Student: The target is pyruvate kinase from Clostridiaceae, possibly just one domain of it: MSSIYIVDRIEGKYAVCETEKKEMVDIELTNIFGIVKEGKVILKREDGYYVDEEATIKRKDEIKKLMEGMWEE

The starting antibody Fv is: VH: EVQLEESGGGLVTPGGSLRLSCAASGYTSRYSVMSWVRQTPEKRLEWVAFIYKNGRYTSYPDTVKGRFTISRDDAKNTLYLQMSSLQSEDTAMYYCTRIIKPNEDYWGRGTTLTVSS VL: QAVVTQESALTTSPGETVTLTCRSSTGAVGNDLPANWVQEKPDHLFTGLIGAHGIRIAGVPVRFSGSLIGGKAALTITGAQTEDEAIYFCALWYDDFQVFGGGTKLTVL

This is the structural model for those sequences.
Amino acid sequence: MSSIYIVDRIEGKYAVCETEKKEMVDIELTNIFGIVKEGKVILKREDGYYVDEEATIKRKDEIKKLMEGMWEE
Amino acid sequence: EVQLEESGGGLVTPGGSLRLSCAASGYTSRYSVMSWVRQTPEKRLEWVAFIYKNGRYTSYPDTVKGRFTISRDDAKNTLYLQMSSLQSEDTAMYYCTRIIKPNEDYWGRGTTLTVSS
Amino acid sequence: QAVVTQESALTTSPGETVTLTCRSSTGAVGNDLPANWVQEKPDHLFTGLIGAHGIRIAGVPVRFSGSLIGGKAALTITGAQTEDEAIYFCALWYDDFQVFGGGTKLTVL
């Protein structure tokens, strides 16, 4: 199953999310457990959608390290 | 509907320790956002701890980091705040809160902590 | 270091529309700083009103709405009632921390 979504933006009552296949889908905010904002990682489980704060932080850290490497001489 | 009840507050001398509890009734998800928030004597609200994702992630402001520990026992549907090295500035009414879904945000009635000689 | 600022007090009358605001010292409040709104009544009774992104908490009267106006989070009470006299707090969700505003005391005469 497609299990991982990245929040691209919030539009009205929806989180517009990018899937693993780089497709955009709308997920109703009331179906997501946790605090939703741009850049959050969402995990699909049997009983709903969940913000994965640990994965969000890990993803942000990985992006930060990549950006820092680009700035080194 | 979820109801939250804090307990364990009281009078403590500076440097002391105390553990707060928050019992919940009703359905909750182990992925709910649970927190402790305090209201100071000056009526300011301050966040003091978050716990997410069945206890895998916790977060604290610098003012309490290293002194306070949030934890949860999902079998008992209970949230805890272990406090140590208490100072007068920690005097407040302490509330537990839970956000289960974006349209469900629950607050308890609070428990009072007074840190005084 | 982030400071969240609210009006200290506002006065309205029954039937009027009143808007409370919530500003961040770090910049404009948008969907990247979700805001929650909470009502405090005597004695220390806190009730969630508006969740992140303007989502009304279940059971909250429809006269309460949350929005973004002019780079601030806003709580609007359309047709204020005498029981709406209370203190209203906003809280902004930064990455891994939350900051509350100082609260707005709303008086309904």

Tutor: Every structure and every effect on binding here comes from prediction, and none is measured.

Student: Numbering each chain sequentially, VH R56 in CDR-H2 forms a salt bridge with target E54. Would VH R56H be expected to disrupt binding?

Tutor: No, predicted binding looks undisturbed. Histidine is shorter and mostly uncharged, and it only grazes E54, so this salt bridge seems dispensable. The starting design remains the baseline.

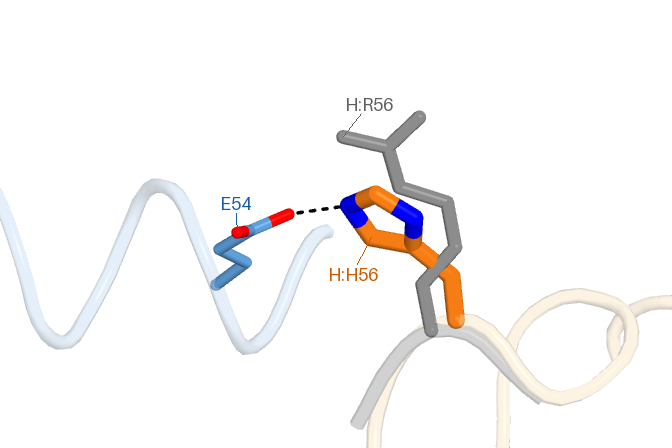
VH R56H beside target E54, with the old side chain in gray, the new one in orange and the target in blue. Throughout, dashed lines are the polar contacts of just the one model drawn; only those that persist from model to model count as bonds in the text.

Student: VL R56, in CDR-L2, has no lasting contact with the target. Does VL R56Q improve predicted recognition?

Tutor: Yes, it improves, and this mutant becomes the baseline. The substitution removes a positive charge, but glutamine makes no lasting contact either, so the contacts leave the gain unexplained.

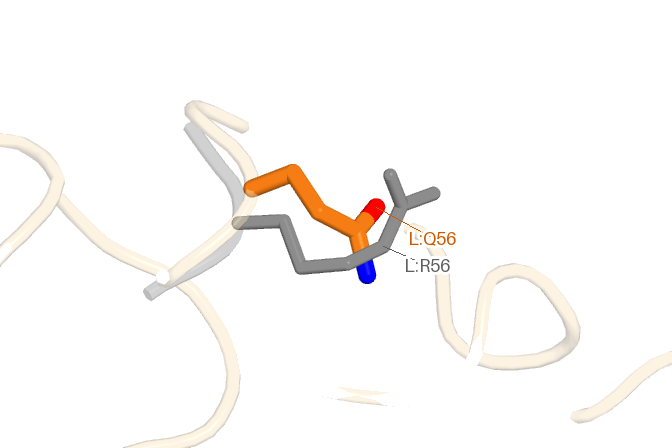
VL R56Q, with no target residue near enough to draw.

Student: VL P34, in CDR-L1, rests against target K37. Is predicted binding preserved, improved or reduced following VL P34R?

Tutor: Greatly reduced, and the mutant has no reliable placement on the target. A long, positive side chain probably fits badly beside a lysine, and losing the rigid proline may also loosen the CDR. We keep P34.

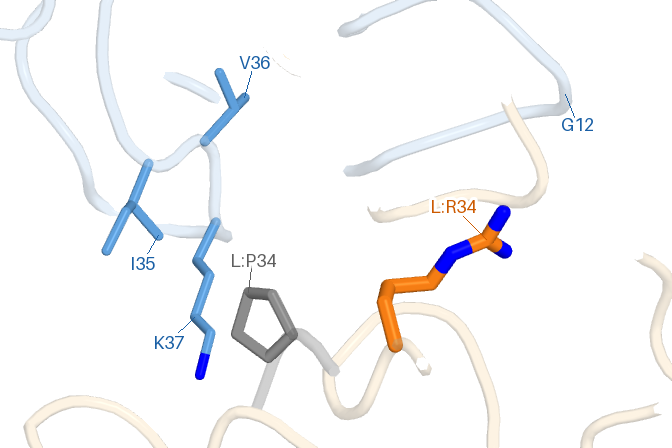
VL P34R with target G12, I35, V36 and K37.

Student: In CDR-H3, VH I99 packs against target I35, and VH P102 against target L29. Is the mutant with VH I99V and P102G predicted to strengthen or weaken binding?

Tutor: To weaken it sharply, leaving the binding position uncertain. Both substitutions remove nonpolar surface that meets hydrophobic target residues, and glycine makes the loop more flexible. Either could be responsible, and neither is kept.

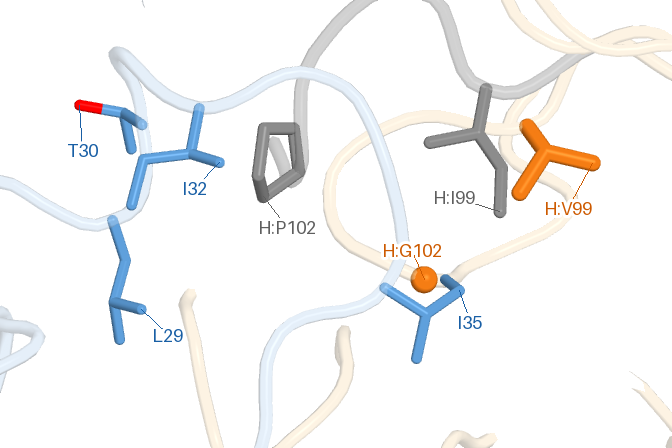
VH I99V and P102G laid onto the earlier design's pose, with target L29, T30, I32 and I35.

Student: Next along that loop, VH N103 lies against target T30. Would VH N103D disrupt binding in the model?

Tutor: No, modelled binding is about the same. Aspartate has a similar shape but carries a charge, and it does not hold on to T30. That contact apparently contributes little, and the baseline stands.

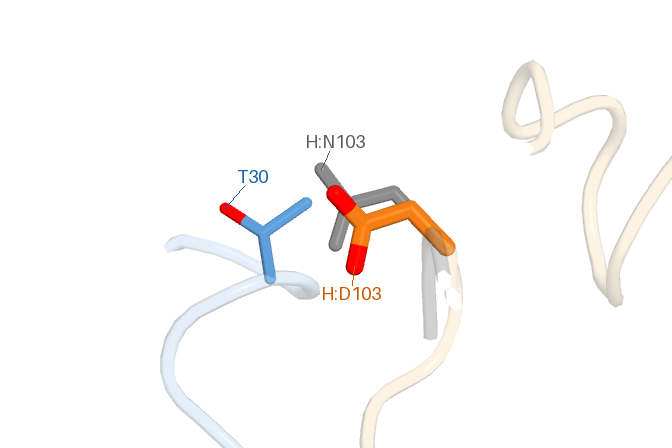
VH N103D next to target T30.

Student: VH Y31, in CDR-H1, packs against target Y50, while VH I99 meets target I35. Do VH Y31K and I99L together improve predicted recognition?

Tutor: No, it worsens, and no dependable pose emerges. Lysine replaces an aromatic ring with a flexible, charged chain, while leucine branches differently from isoleucine and may fit I35 less well. This pair cannot tell us which matters more, and both are dropped.

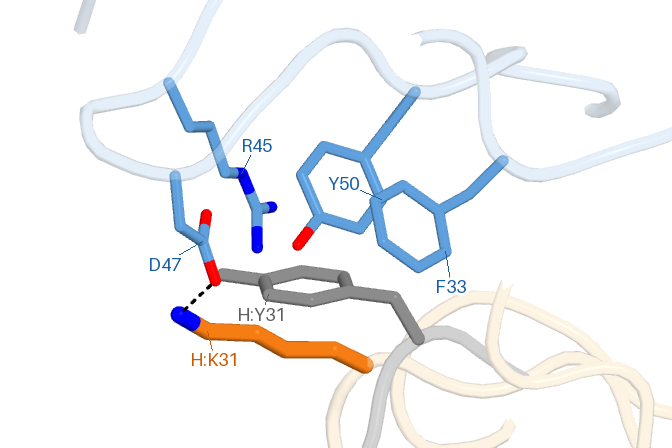
VH Y31K with target F33, R45, D47 and Y50.

Student: Suppose only that tyrosine facing target Y50 changes. Is predicted binding preserved, improved or reduced following VH Y31M?

Tutor: Reduced. Methionine still packs against Y50, so simply touching it seems insufficient. Like lysine, methionine lacks tyrosine's flat ring and hydroxyl, which suggests that this site prefers one or both of those features. Y31 stays.

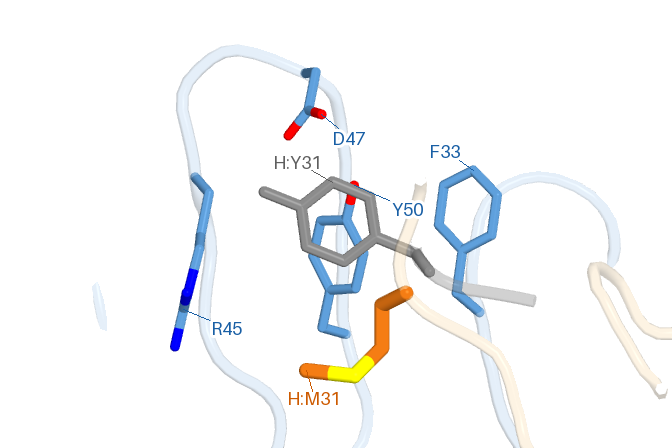
VH Y31M with target F33, R45, D47 and Y50.

Student: VL W93, in CDR-L3, sits against target I35. Is VL W93L predicted to strengthen or weaken binding?

Tutor: Neither; predicted binding stays about level. Leucine gives up the I35 contact but forms a backbone hydrogen bond with target K37. Elsewhere, VH V33 now packs against I35, VH K101 hydrogen-bonds to the backbone of target T30, and VL N31 meets target R9. These gains may offset the missing ring. The baseline is unchanged.

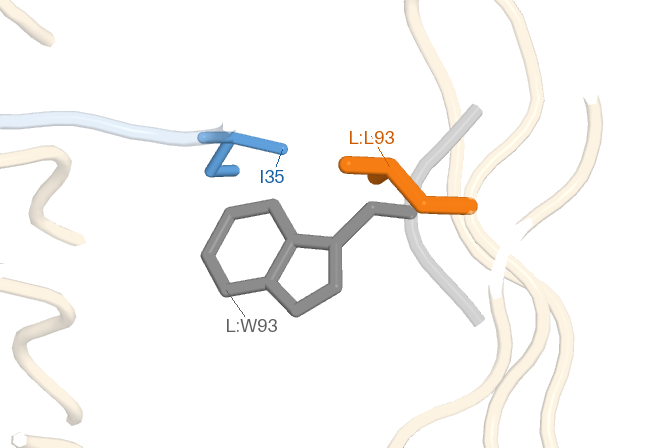
VL W93L beside target I35.

Student: VH V33, in CDR-H1, just brushes target G34. VL H53, in CDR-L2, packs against target I10 and L29 and hydrogen-bonds to the backbone of target V36. Would VH V33K with VL H53S be expected to disrupt binding?

Tutor: Yes, predicted binding suffers, and the complex has no well-defined arrangement. Serine is probably too small to do histidine's work, and lysine may bring bulk and charge too close to target I35. Their effects cannot be separated, and neither goes forward.

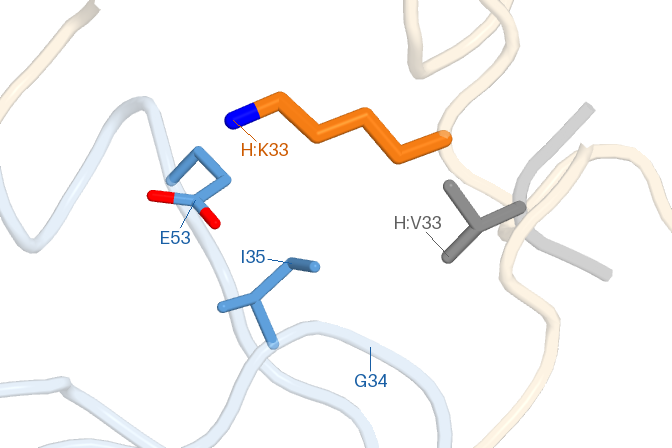
VH V33K with target G34, I35 and E53.

Student: In CDR-L3, VL Y94 grazes target K37, and VL D95 forms salt bridges with target K37 and K60. Does combining VL Y94W and D95W improve predicted recognition?

Tutor: No, it worsens, with no trustworthy pose to inspect. Tryptophan cannot supply the negative charge that pairs with those lysines, and adjacent large rings may crowd the site. Both are plausible causes, and we keep the baseline.

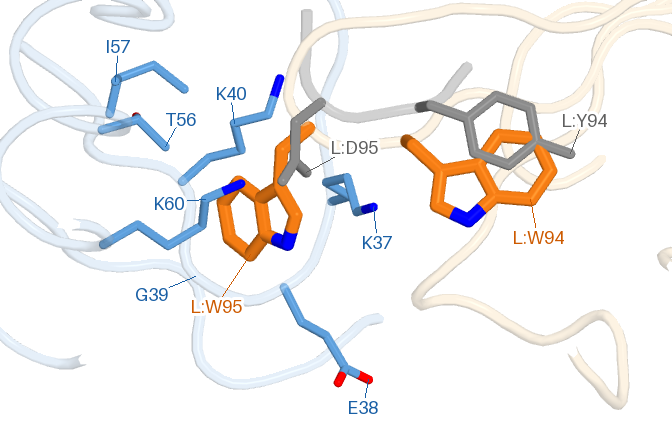
VL Y94W and D95W amid target residues including K37, E38, I57 and K60.

Student: VH S29, in CDR-H1, packs against target F33, which VH I100 in CDR-H3 touches only lightly. Is predicted binding preserved, improved or reduced following VH S29Y and I100D?

Tutor: Improved, and both join the baseline. D100 packs against F33 and makes a backbone-to-backbone hydrogen bond with target G34, while Y29 has no consistent contact in this mutant. Since that bond does not use the acidic side chain, CDR-H3 may simply settle better against the target's loop. Neither substitution can be credited alone.

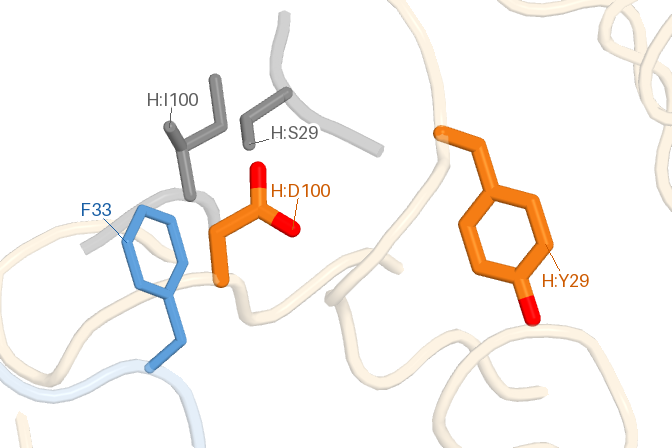
VH S29Y and I100D with target F33.

Student: VH K53, in CDR-H2, starts out in a salt bridge with target D52 but hardly reaches it in the current baseline. Is VH K53G predicted to strengthen or weaken binding?

Tutor: To strengthen it, so this is the new baseline. Glycine makes no persistent contact, and the salt bridge between VL D95 and target K60 disappears too. The contacts do not account for the gain, though shedding a poorly engaged lysine or freeing the backbone might help.

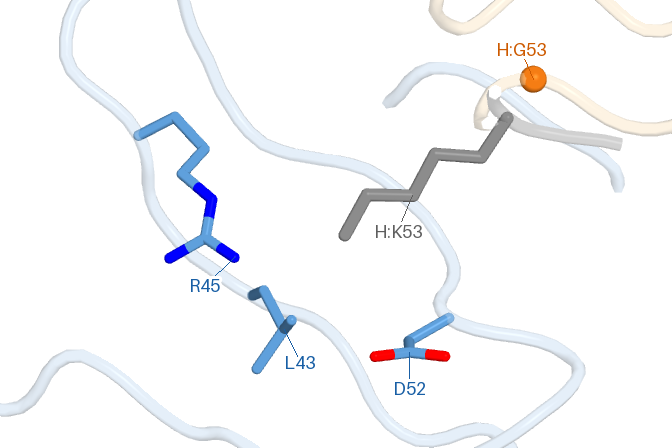
VH K53G with target L43, R45 and D52.

Student: Neither VL A28 in CDR-L1 nor VL I57 in CDR-L2 is in regular contact with the target. Would VL A28P with I57V disrupt predicted binding?

Tutor: No, they enhance it, and both enter the baseline. The new residues also stay clear of the target, but the salt bridge from VL D95 to target K60 returns. An indirect effect on loop shape is plausible, perhaps stiffening by proline, though we cannot assign it to either substitution.

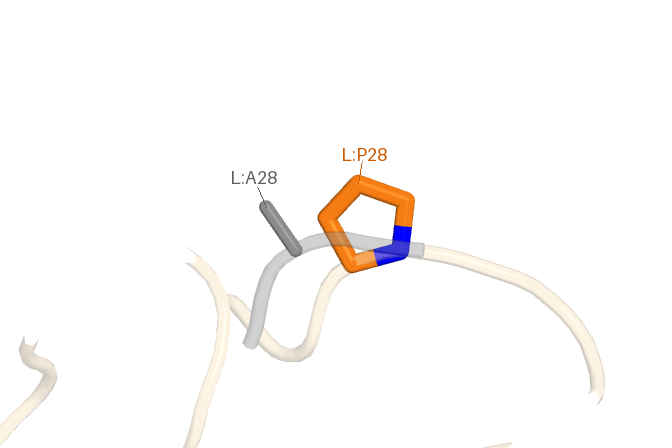
VL A28P, with no target residue close enough to show.

Student: VL I55, in CDR-L2, packs against target K13 and L29, and VL D95 again pairs with target K37 and K60. Do VL I55W and D95T together improve predicted recognition?

Tutor: No, it becomes much worse. W55 keeps its neighbors and adds target T30, and VL N31 gains a hydrogen bond to the backbone of target I10, but T95 only skims the lysines. Both mutants that remove D95's charge fare worse, which suggests that it matters. Each carries another substitution, however, and the bulk of W55 could also hurt. The baseline holds.

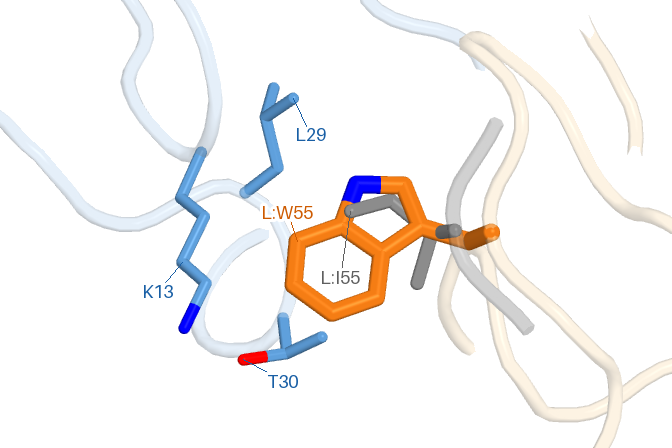
VL I55W with target K13, L29 and T30.

Student: VL H53 still lies against target I10 and L29 and hydrogen-bonds to the backbone of target V36. Is predicted binding preserved, improved or reduced following VL H53M alone?

Tutor: Strongly reduced. Methionine keeps the packing but loses the hydrogen bond. VH K101 also loses target T30 and N31, and VH P102 loses T30, although VL N31 gains a hydrogen bond to the target I10 backbone. Histidine probably helps position the interface by combining a ring with a polar group, a combination that serine also lacks. We retain H53.

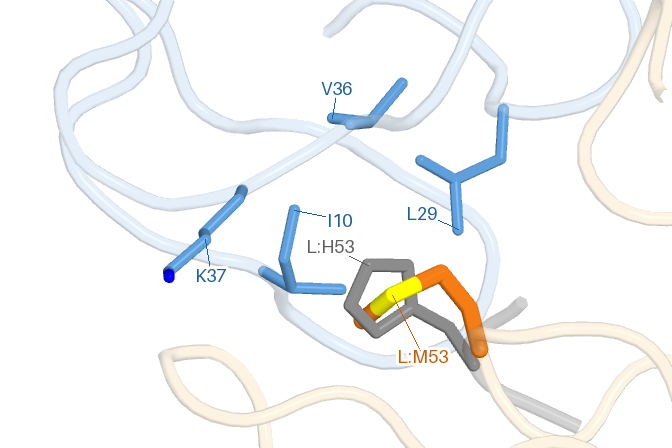
VL H53M with target I10, L29, V36 and K37.

Student: VL Y94 has only a glancing contact with target K37. Is VL Y94H predicted to strengthen or weaken binding?

Tutor: Neither; predicted binding hardly moves. Histidine grazes K37 much as tyrosine does, so this seems to be a peripheral position that tolerates a smaller ring. The baseline stays as it is.

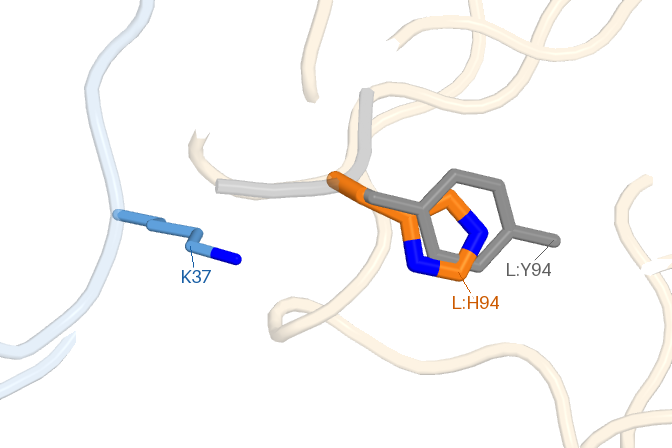
VL Y94H beside target K37.

Student: Which design comes out best overall?

Tutor: The one carrying VH S29Y, K53G and I100D with VL A28P, R56Q and I57V. Its interface is modelled confidently, and its predicted binding is far better than the starting design's. Its sequence is: VH: EVQLEESGGGLVTPGGSLRLSCAASGYTYRYSVMSWVRQTPEKRLEWVAFIYGNGRYTSYPDTVKGRFTISRDDAKNTLYLQMSSLQSEDTAMYYCTRIDKPNEDYWGRGTTLTVSS VL: QAVVTQESALTTSPGETVTLTCRSSTGPVGNDLPANWVQEKPDHLFTGLIGAHGIQVAGVPVRFSGSLIGGKAALTITGAQTEDEAIYFCALWYDDFQVFGGGTKLTVL

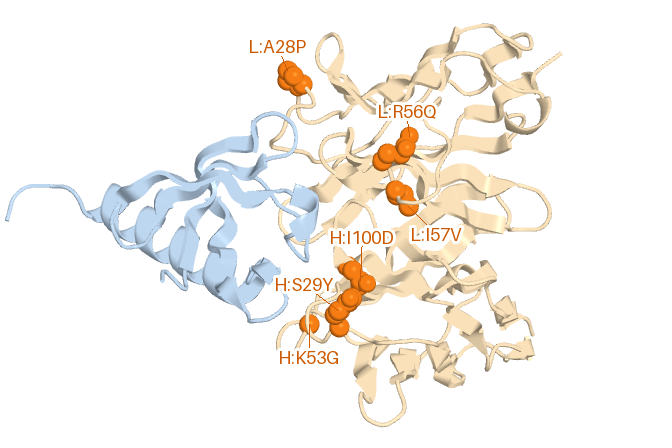
The final complex, with the target in pale blue, the binder in pale orange and side chains that differ from the start as orange spheres.

Student: What does this target want from a binder?

Tutor: The predictions favor a close fit along the target loop from F33 to K37 and the nearby I10 and L29. In the best design, VH Y29, Y31, D100 and K101 surround target F33, and the D100 backbone bonds to target G34. Nonpolar VH I99 and VL P34 cover target I35, and VH P102 meets target L29 and T30.

The clearest preferences come from single substitutions. The predictions favor tyrosine at VH 31, which packs against target Y50 and hydrogen-bonds to target R45 in the final model. They favor histidine at VL 53, for packing plus a bond to the target V36 backbone, and compact proline over arginine at VL 34. An acidic residue at VL 95, facing target K37 and K60, also looks valuable, though that evidence comes from paired substitutions.

VH R56 and N103 and VL W93 and Y94 each tolerate the replacement tried, and some gains arise at positions with little or no direct contact. The predictions argue against adding positive charge beside target K37, trimming VH I99 and P102 together, or trading VH Y31 or VL H53 for a flexible side chain that keeps only the packing.